Target, the FAD assembly factor SdhE from Gammaproteobacteria: MSDIGAIELKRLRWRCRRGMRELDQLMERFLDRAFAAASDEDRALFLKVLDTEDDILWRWCMGRERPEDPALAGFVDRLLSLPP

Starting minibinder, 94 residues: PPPTEAQYLLEDFRDFRERMRRRRPLIRRNLMLFRTAARRFHNFLLYFHEIAPDNEEAQAIADRLAAMADGDVDDLLAAMDDFLAVLRDYVRDN

Computed backbone of the complex, before any changes:
């Protein structure tokens, strides 16, 4: 479980910064608002999103493509639904 | 013992650099992908500055990136190689 360590949280934060303003804001919003209370499944899905190439992630977030994995697709929908 | 902050940064940057090398043909054709890669590289340099604020080699690389011609993917990758060497040396010595 567990509480993520300070260094590990800092690592996640720099991994959120993809170099595209819209993606950076979306990733950091989940990290800041939802990650601490997220289930282990949602935390794992977030890590998969962070490992995804930026152009693919952009297409998912713009609705031009869906992830093939239904769990990941559902997670992306929930990620996009977080208020600004 | 758990990895240090610098060791994690080295791991993540090594992975990022490898992905950019493999994607060189795509980045060469797509200026948005070039600019995204450059901004992400800049973010890595900012994080290393927090770890090692007095590192002159890293500052020189940051200056080079700031002055880099838009779309110059070969210079971008060369600057990434130089930064990888800086990270490896720092981790070895600290």
């Amino acid at each position: 479980m567990s509480d993520i360590g300070a260094i590990e949280l800092k690592r996640l934060r720099w991994r959120c910064r993809r170099g595209m303003r819209e993606l950076d804001q979306l990733m950091e919003r989940f990290l800041d608002r939802a990650f601490a209370a997220a289930s282990d499944e949602d935390r794992a899905l977030f890590l998969k999103v962070l490992d995804t190439e930026d152009d693919i992630l952009w297409r998912w977030c713009m609705g031009r493509e869906r992830p093939e994995d239904p769990a990941l697709a559902g997670f992306v929908d929930r990620l996009l639904s977080l208020p600004p | 013992p758990p990895p240090t902050e610098a060791q994690y940064l080295l791991e993540d940057f090594r992975d990022f650099r490898e992905r950019m090398r493999r994607r060189r043909p795509l980045i060469r054709r797509n200026l948005m992908l070039f600019r995204t890669a450059a901004r992400r590289f800049h973010n890595f340099l900012l994080y290393f500055h927090e770890i090692a604020p007095d590192n002159e080699e890293a500052q020189a690389i940051a200056d080079r990136l700031a002055a880099m011609a838009d779309g110059d993917v070969d210079d971008l990758l060369a600057a990434m190689d130089d930064f990888l060497a800086v990270l490896r040396d720092y981790v070895r010595d600290n």

The site took in a target helix bearing I7, K10, R11 and W14, the loop from R17 to M20, and an acidic stretch from E53 to D55. Binder helix 1 set Y8 and L9 against target W14, with its acidic residues facing target K10 and R11 and its R23 reaching the acidic stretch. Helix 2 ran along the loop and also met target W14. Every structure and effect described here was computed, and nothing rests on a binding measurement.

The first candidate, Y47->S in binder helix 2, came out behind the start in the prediction. The tyrosine had rested against target W14 and R17 and hydrogen-bonded to R17. Serine touched and hydrogen-bonded to W14 but gave up R17, while binder D12 lost its own bond to W14. The smaller side chain probably left this patch less well covered.

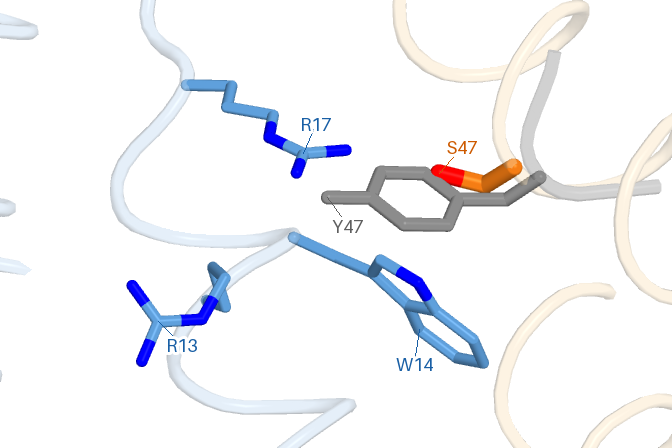
Y47->S is shown with the old side chain in gray, the new one in orange, and target R13, W14 and R17 in blue. Only one of the repeated predictions is pictured each time, with dashes for its possible hydrogen bonds; the text follows the consensus of the predictions, so the two can differ.

R39->H, also in helix 2, was disfavored by the calculation. Both side chains lay against target G19, but only arginine hydrogen-bonded to its backbone. Histidine was presumably too short to make that bond.

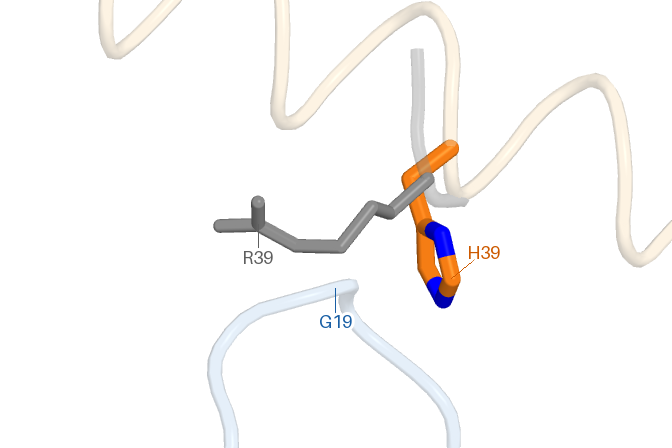
R39->H is shown beside target G19.

Pairing D12->S in helix 1 with Y47->R was predicted to be very harmful. Binder D12 had formed a salt bridge with target R11, and Y47 had covered target W14 and R17. The candidate could not be placed reliably, so its contacts were unknown. Removing an acid and adding a base opposite so basic a surface may have been repulsive, though neither swap could be blamed separately.

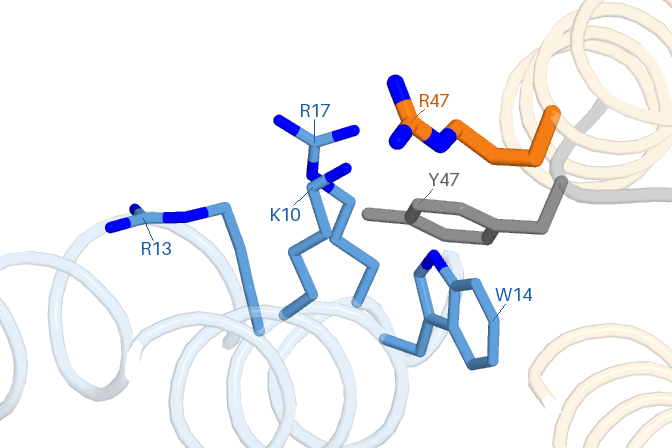
Y47->R is shown among target K10, R13, W14 and R17.

The helix 1 swap L26->R came out behind in the prediction. The leucine had only grazed target D55. An arginine near that acid might seem attractive, but no dependable arrangement emerged, and the contacts did not explain the loss.

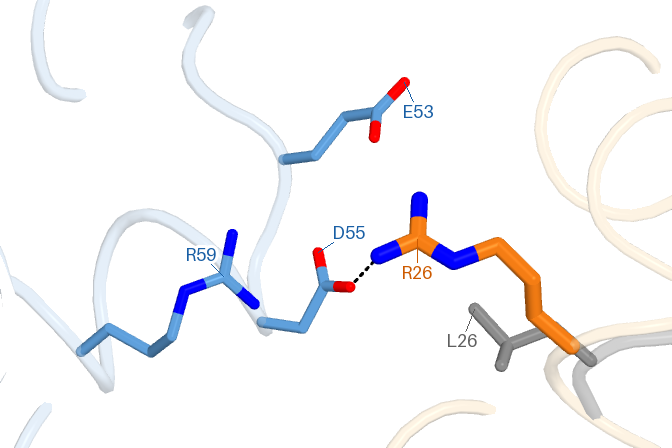
L26->R is shown near target E53, D55 and R59.

The calculation strongly disfavored R40->Y together with N43->Y, both in helix 2. Binder R40 had lain along target R18 and paired with target D54, while N43 just brushed target R17 and G19. The new complex was too uncertain to read, although bulky rings could plausibly have crowded the loop.

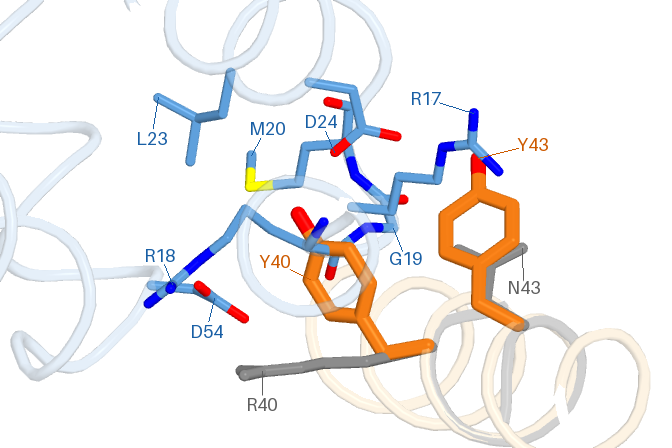
R40->Y and N43->Y are laid onto the earlier pose, near target R17, R18, G19, M20 and D54.

A candidate carrying R40->W and E50->W fell far behind in the prediction. These helix 2 swaps removed the salt bridges to target D54 and K10, respectively, and left no trustworthy model of the interface. Lost charge pairing, added bulk or both could have been responsible.

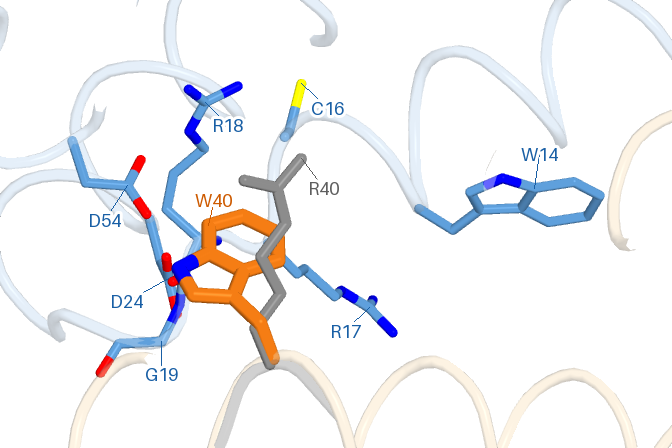
R40->W is laid onto the earlier pose, with target residues including W14, R17, R18 and D54.

R40->H combined with Y47->S was strongly favored by the calculation and replaced the start as the current lead. Arginine 40 had reached target D54 at the price of sitting near the positive charge of target R18. Histidine hydrogen-bonded to D54 and stayed against R18, now with a hydrogen bond between their backbones. Binder S47 touched target W14, I51 moved against that ring, and E50 gained a hydrogen bond to it and a salt bridge with target R17. Since Y47->S alone had been harmful, the gain probably depended on histidine relieving the repulsion, perhaps with serine allowing the helix to settle differently.

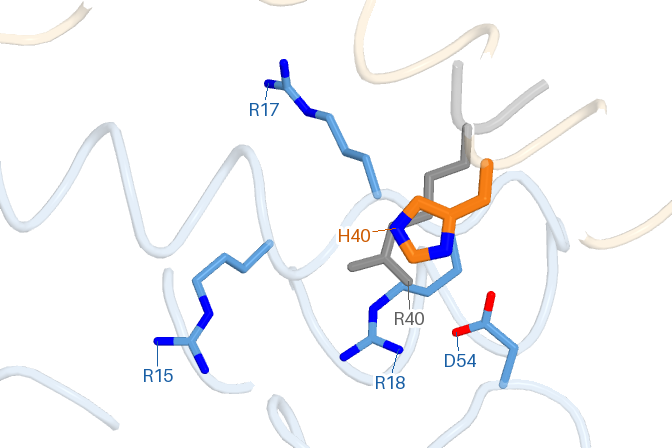
R40->H is shown with target R15, R17, R18 and D54.

On this new background, T36->S in helix 2 was predicted to be very harmful. Threonine had leaned on target D54. Serine hydrogen-bonded to D54 and the backbone of target R18 and touched target M20, but helix 1 lost contacts with target E8, R15 and E53. The local bonds may have come at the expense of the wider fit, though the contacts hardly accounted for so large a drop.

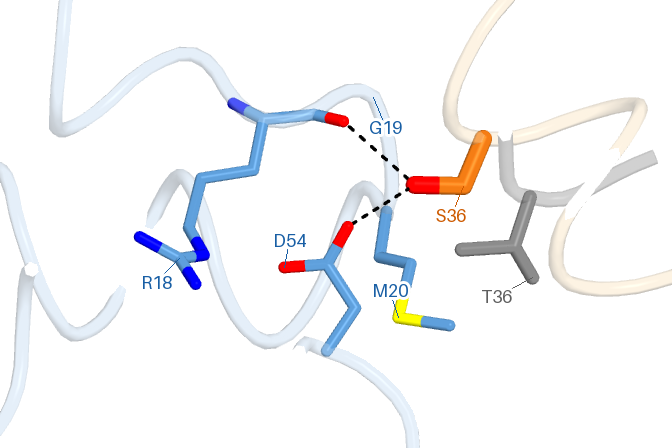
T36->S is shown with target R18, G19, M20 and D54.

S47->F came out behind the current lead in the prediction. Phenylalanine extended the serine's contact with target W14 to R17, and binder H40 and N43 gained hydrogen bonds to the loop backbone. Meanwhile, helix 1 lost packing against target W14, R15 and E53. With H40 present, a ring here seemed to improve one helix's seating at the other's expense.

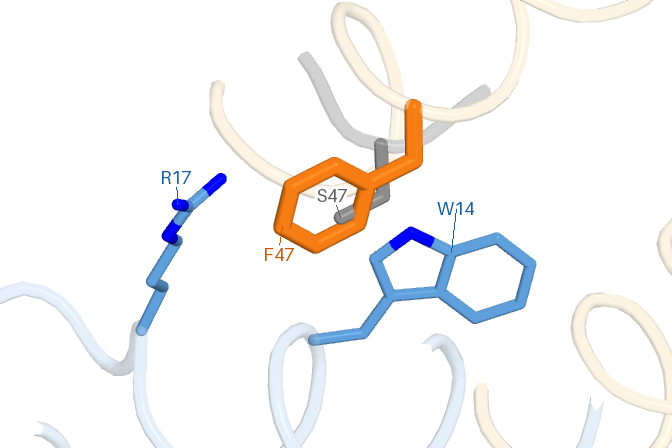
S47->F is shown beside target W14 and R17.

Making A38->R and H40->R together in helix 2 was heavily disfavored by the calculation. Binder A38 had no consistent contact with the target, whereas H40 had engaged target R18 and D54. The candidate's placement was unreliable. Renewed repulsion from R18 was a reasonable suspect, but the extra charge at binder position 38 could also have contributed.

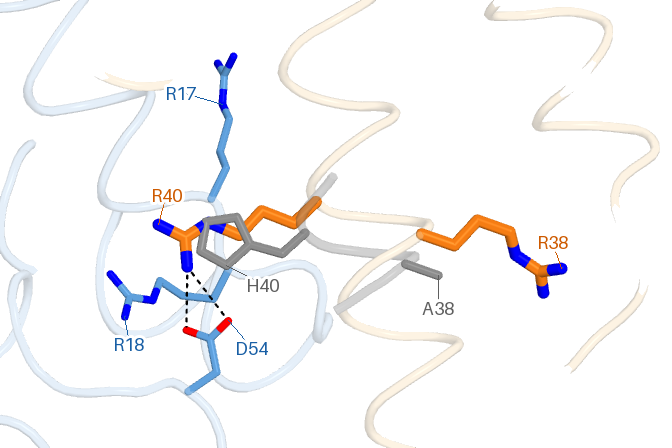
H40->R and A38->R are shown with target R17, R18 and D54.

E5->L, early in helix 1, was predicted to be helpful, and this candidate became the current lead. Glutamate had lain against target I7, K10 and W14, forming a salt bridge with K10. Leucine kept the same neighbors, while binder E50 picked up a bridge to K10 and packed against W14. The patch apparently suited a nonpolar side chain, which can cover an isoleucine, an indole and a lysine's aliphatic stem without burying a charge.

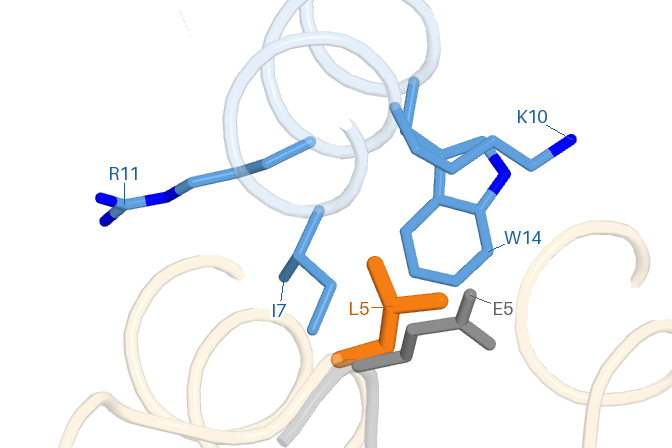
E5->L is shown among target I7, K10, R11 and W14.

At the same position, L5->F came out far behind in the prediction. Leucine had fitted among target I7, K10 and W14, but phenylalanine gave no credible docking. Hydrophobicity alone seemed insufficient, and the rigid ring may have been too large.

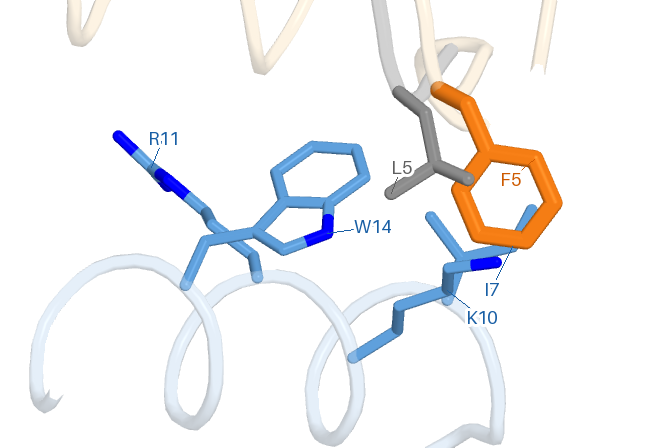
L5->F is shown among target I7, K10, R11 and W14.

The calculation favored T36->M, which was carried into the current lead. In the preceding model, threonine had touched target M20 and D54. Methionine kept M20 and reached target D55 and W58, and binder S47 gained a hydrogen bond to target R17, although binder R19 lost some contact. A longer, flexible, nonpolar side chain probably filled this space better, consistent with serine's poor showing.

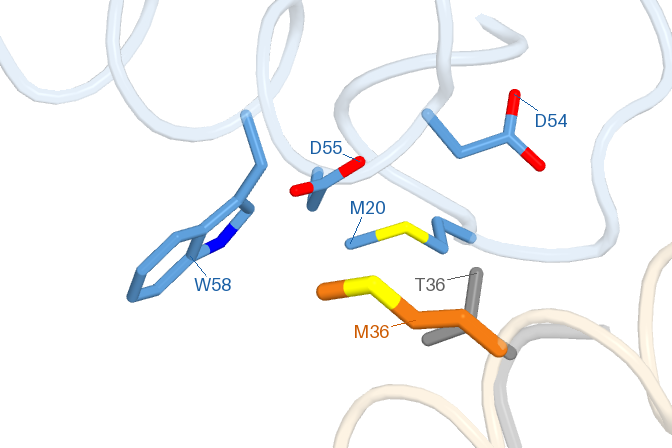
T36->M is shown with target M20, D54, D55 and W58.

R39->S with E50->V was predicted to be severely harmful. Binder R39 had bonded to the backbone of target G19, and E50 had tied together target K10, W14 and R17. No reliable complex was obtained. Serine lacks the reach and valine the charge for those roles, but their shares of the loss could not be separated.

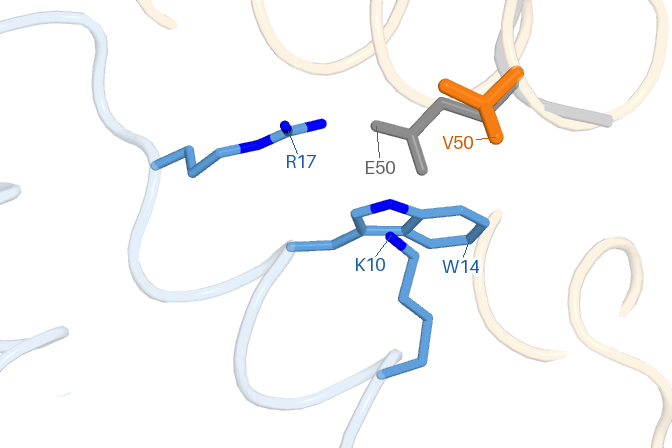
E50->V is laid onto the earlier pose, beside target K10, W14 and R17.

The single reversion H40->R came out behind in the prediction. Arginine restored the salt bridge with target D54, but again sat close to target R18 and gave up the backbone hydrogen bond to it. Binder M36 also slipped off target W58. This candidate isolated position 40, supporting the idea that histidine served the acid without antagonizing the neighboring base.

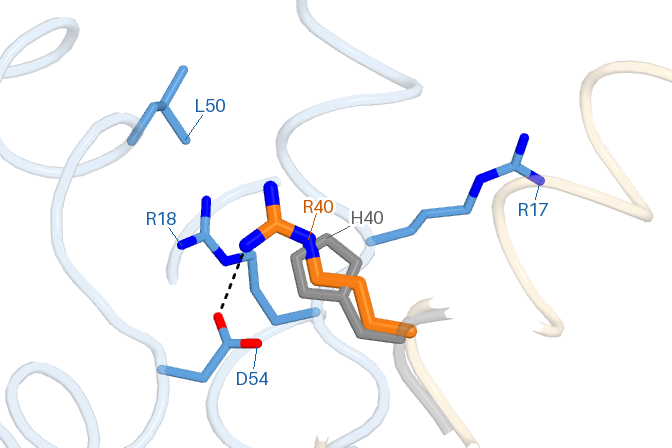
H40->R is shown with target R17, R18, L50 and D54.

D12->F in helix 1 was strongly disfavored by the calculation. Aspartate had paired with target R11 and touched target R15. Phenylalanine contacted both, plus target W14, but could not form the salt bridge. Binder E11 lost its bridge to R11 as well, and binder L5 and Y8 lost packing against target I7 and E8, respectively. The added nonpolar contact apparently could not repay the disrupted charge pairing.

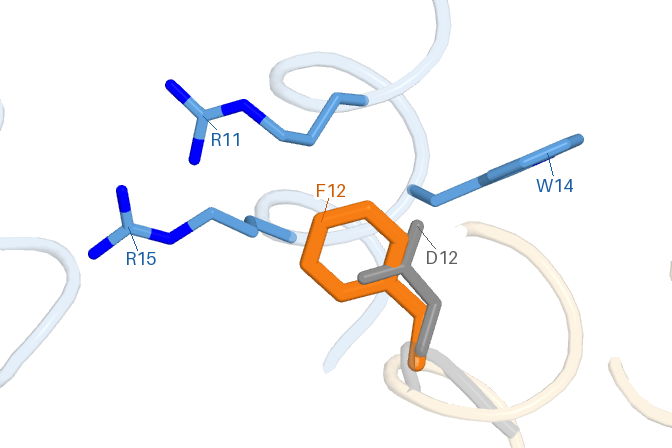
D12->F is shown with the old binder laid onto the new pose, beside target R11, W14 and R15.

The best design overall carried E5->L, T36->M, R40->H and Y47->S. It came out far ahead of the start in the prediction, with a confidently modelled interface.

Final sequence: PPPTLAQYLLEDFRDFRERMRRRRPLIRRNLMLFRMAARHFHNFLLSFHEIAPDNEEAQAIADRLAAMADGDVDDLLAAMDDFLAVLRDYVRDN

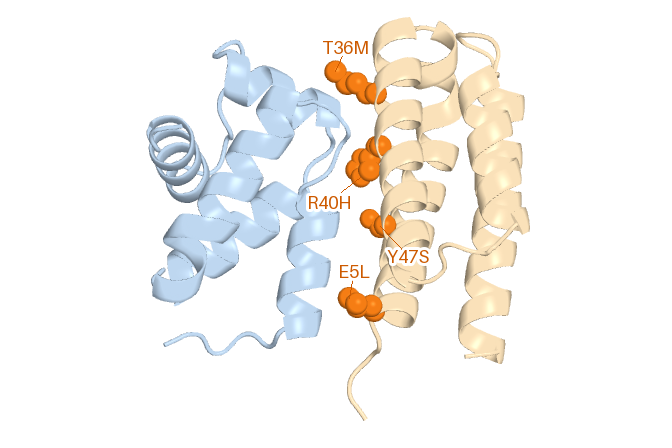
The whole final complex is shown with the target in pale blue, the binder in pale orange, and side chains that differ from the start as orange spheres.

Taken together, the predictions favored a binder that surrounded target W14 with moderately sized side chains and met the nearby basic residues with acids. Binder L5, L9, S47 and I51 lined the tryptophan, E11 and D12 paired with target R11, and E50 bridged target K10 and R17. Of these, L9, E11 and I51 were never varied, and E50 changed only alongside other swaps, so their importance was inferred mainly from contacts. Along the target loop, the calculation preferred a long nonpolar methionine at binder position 36 to reach target M20 and W58, arginine at 39 to bond to the backbone of target G19, and histidine at 40 between target R18 and D54. Serine at 47 was favored only in the company of that histidine.

The predictions argued against phenylalanine at binder positions 5 and 12, or at 47 once H40 was present, against shortening 36 or 39, and against arginine at 40 beside target R18. They also cautioned against judging a swap by its local gains, since several disfavored candidates made new contacts while losing others across the interface.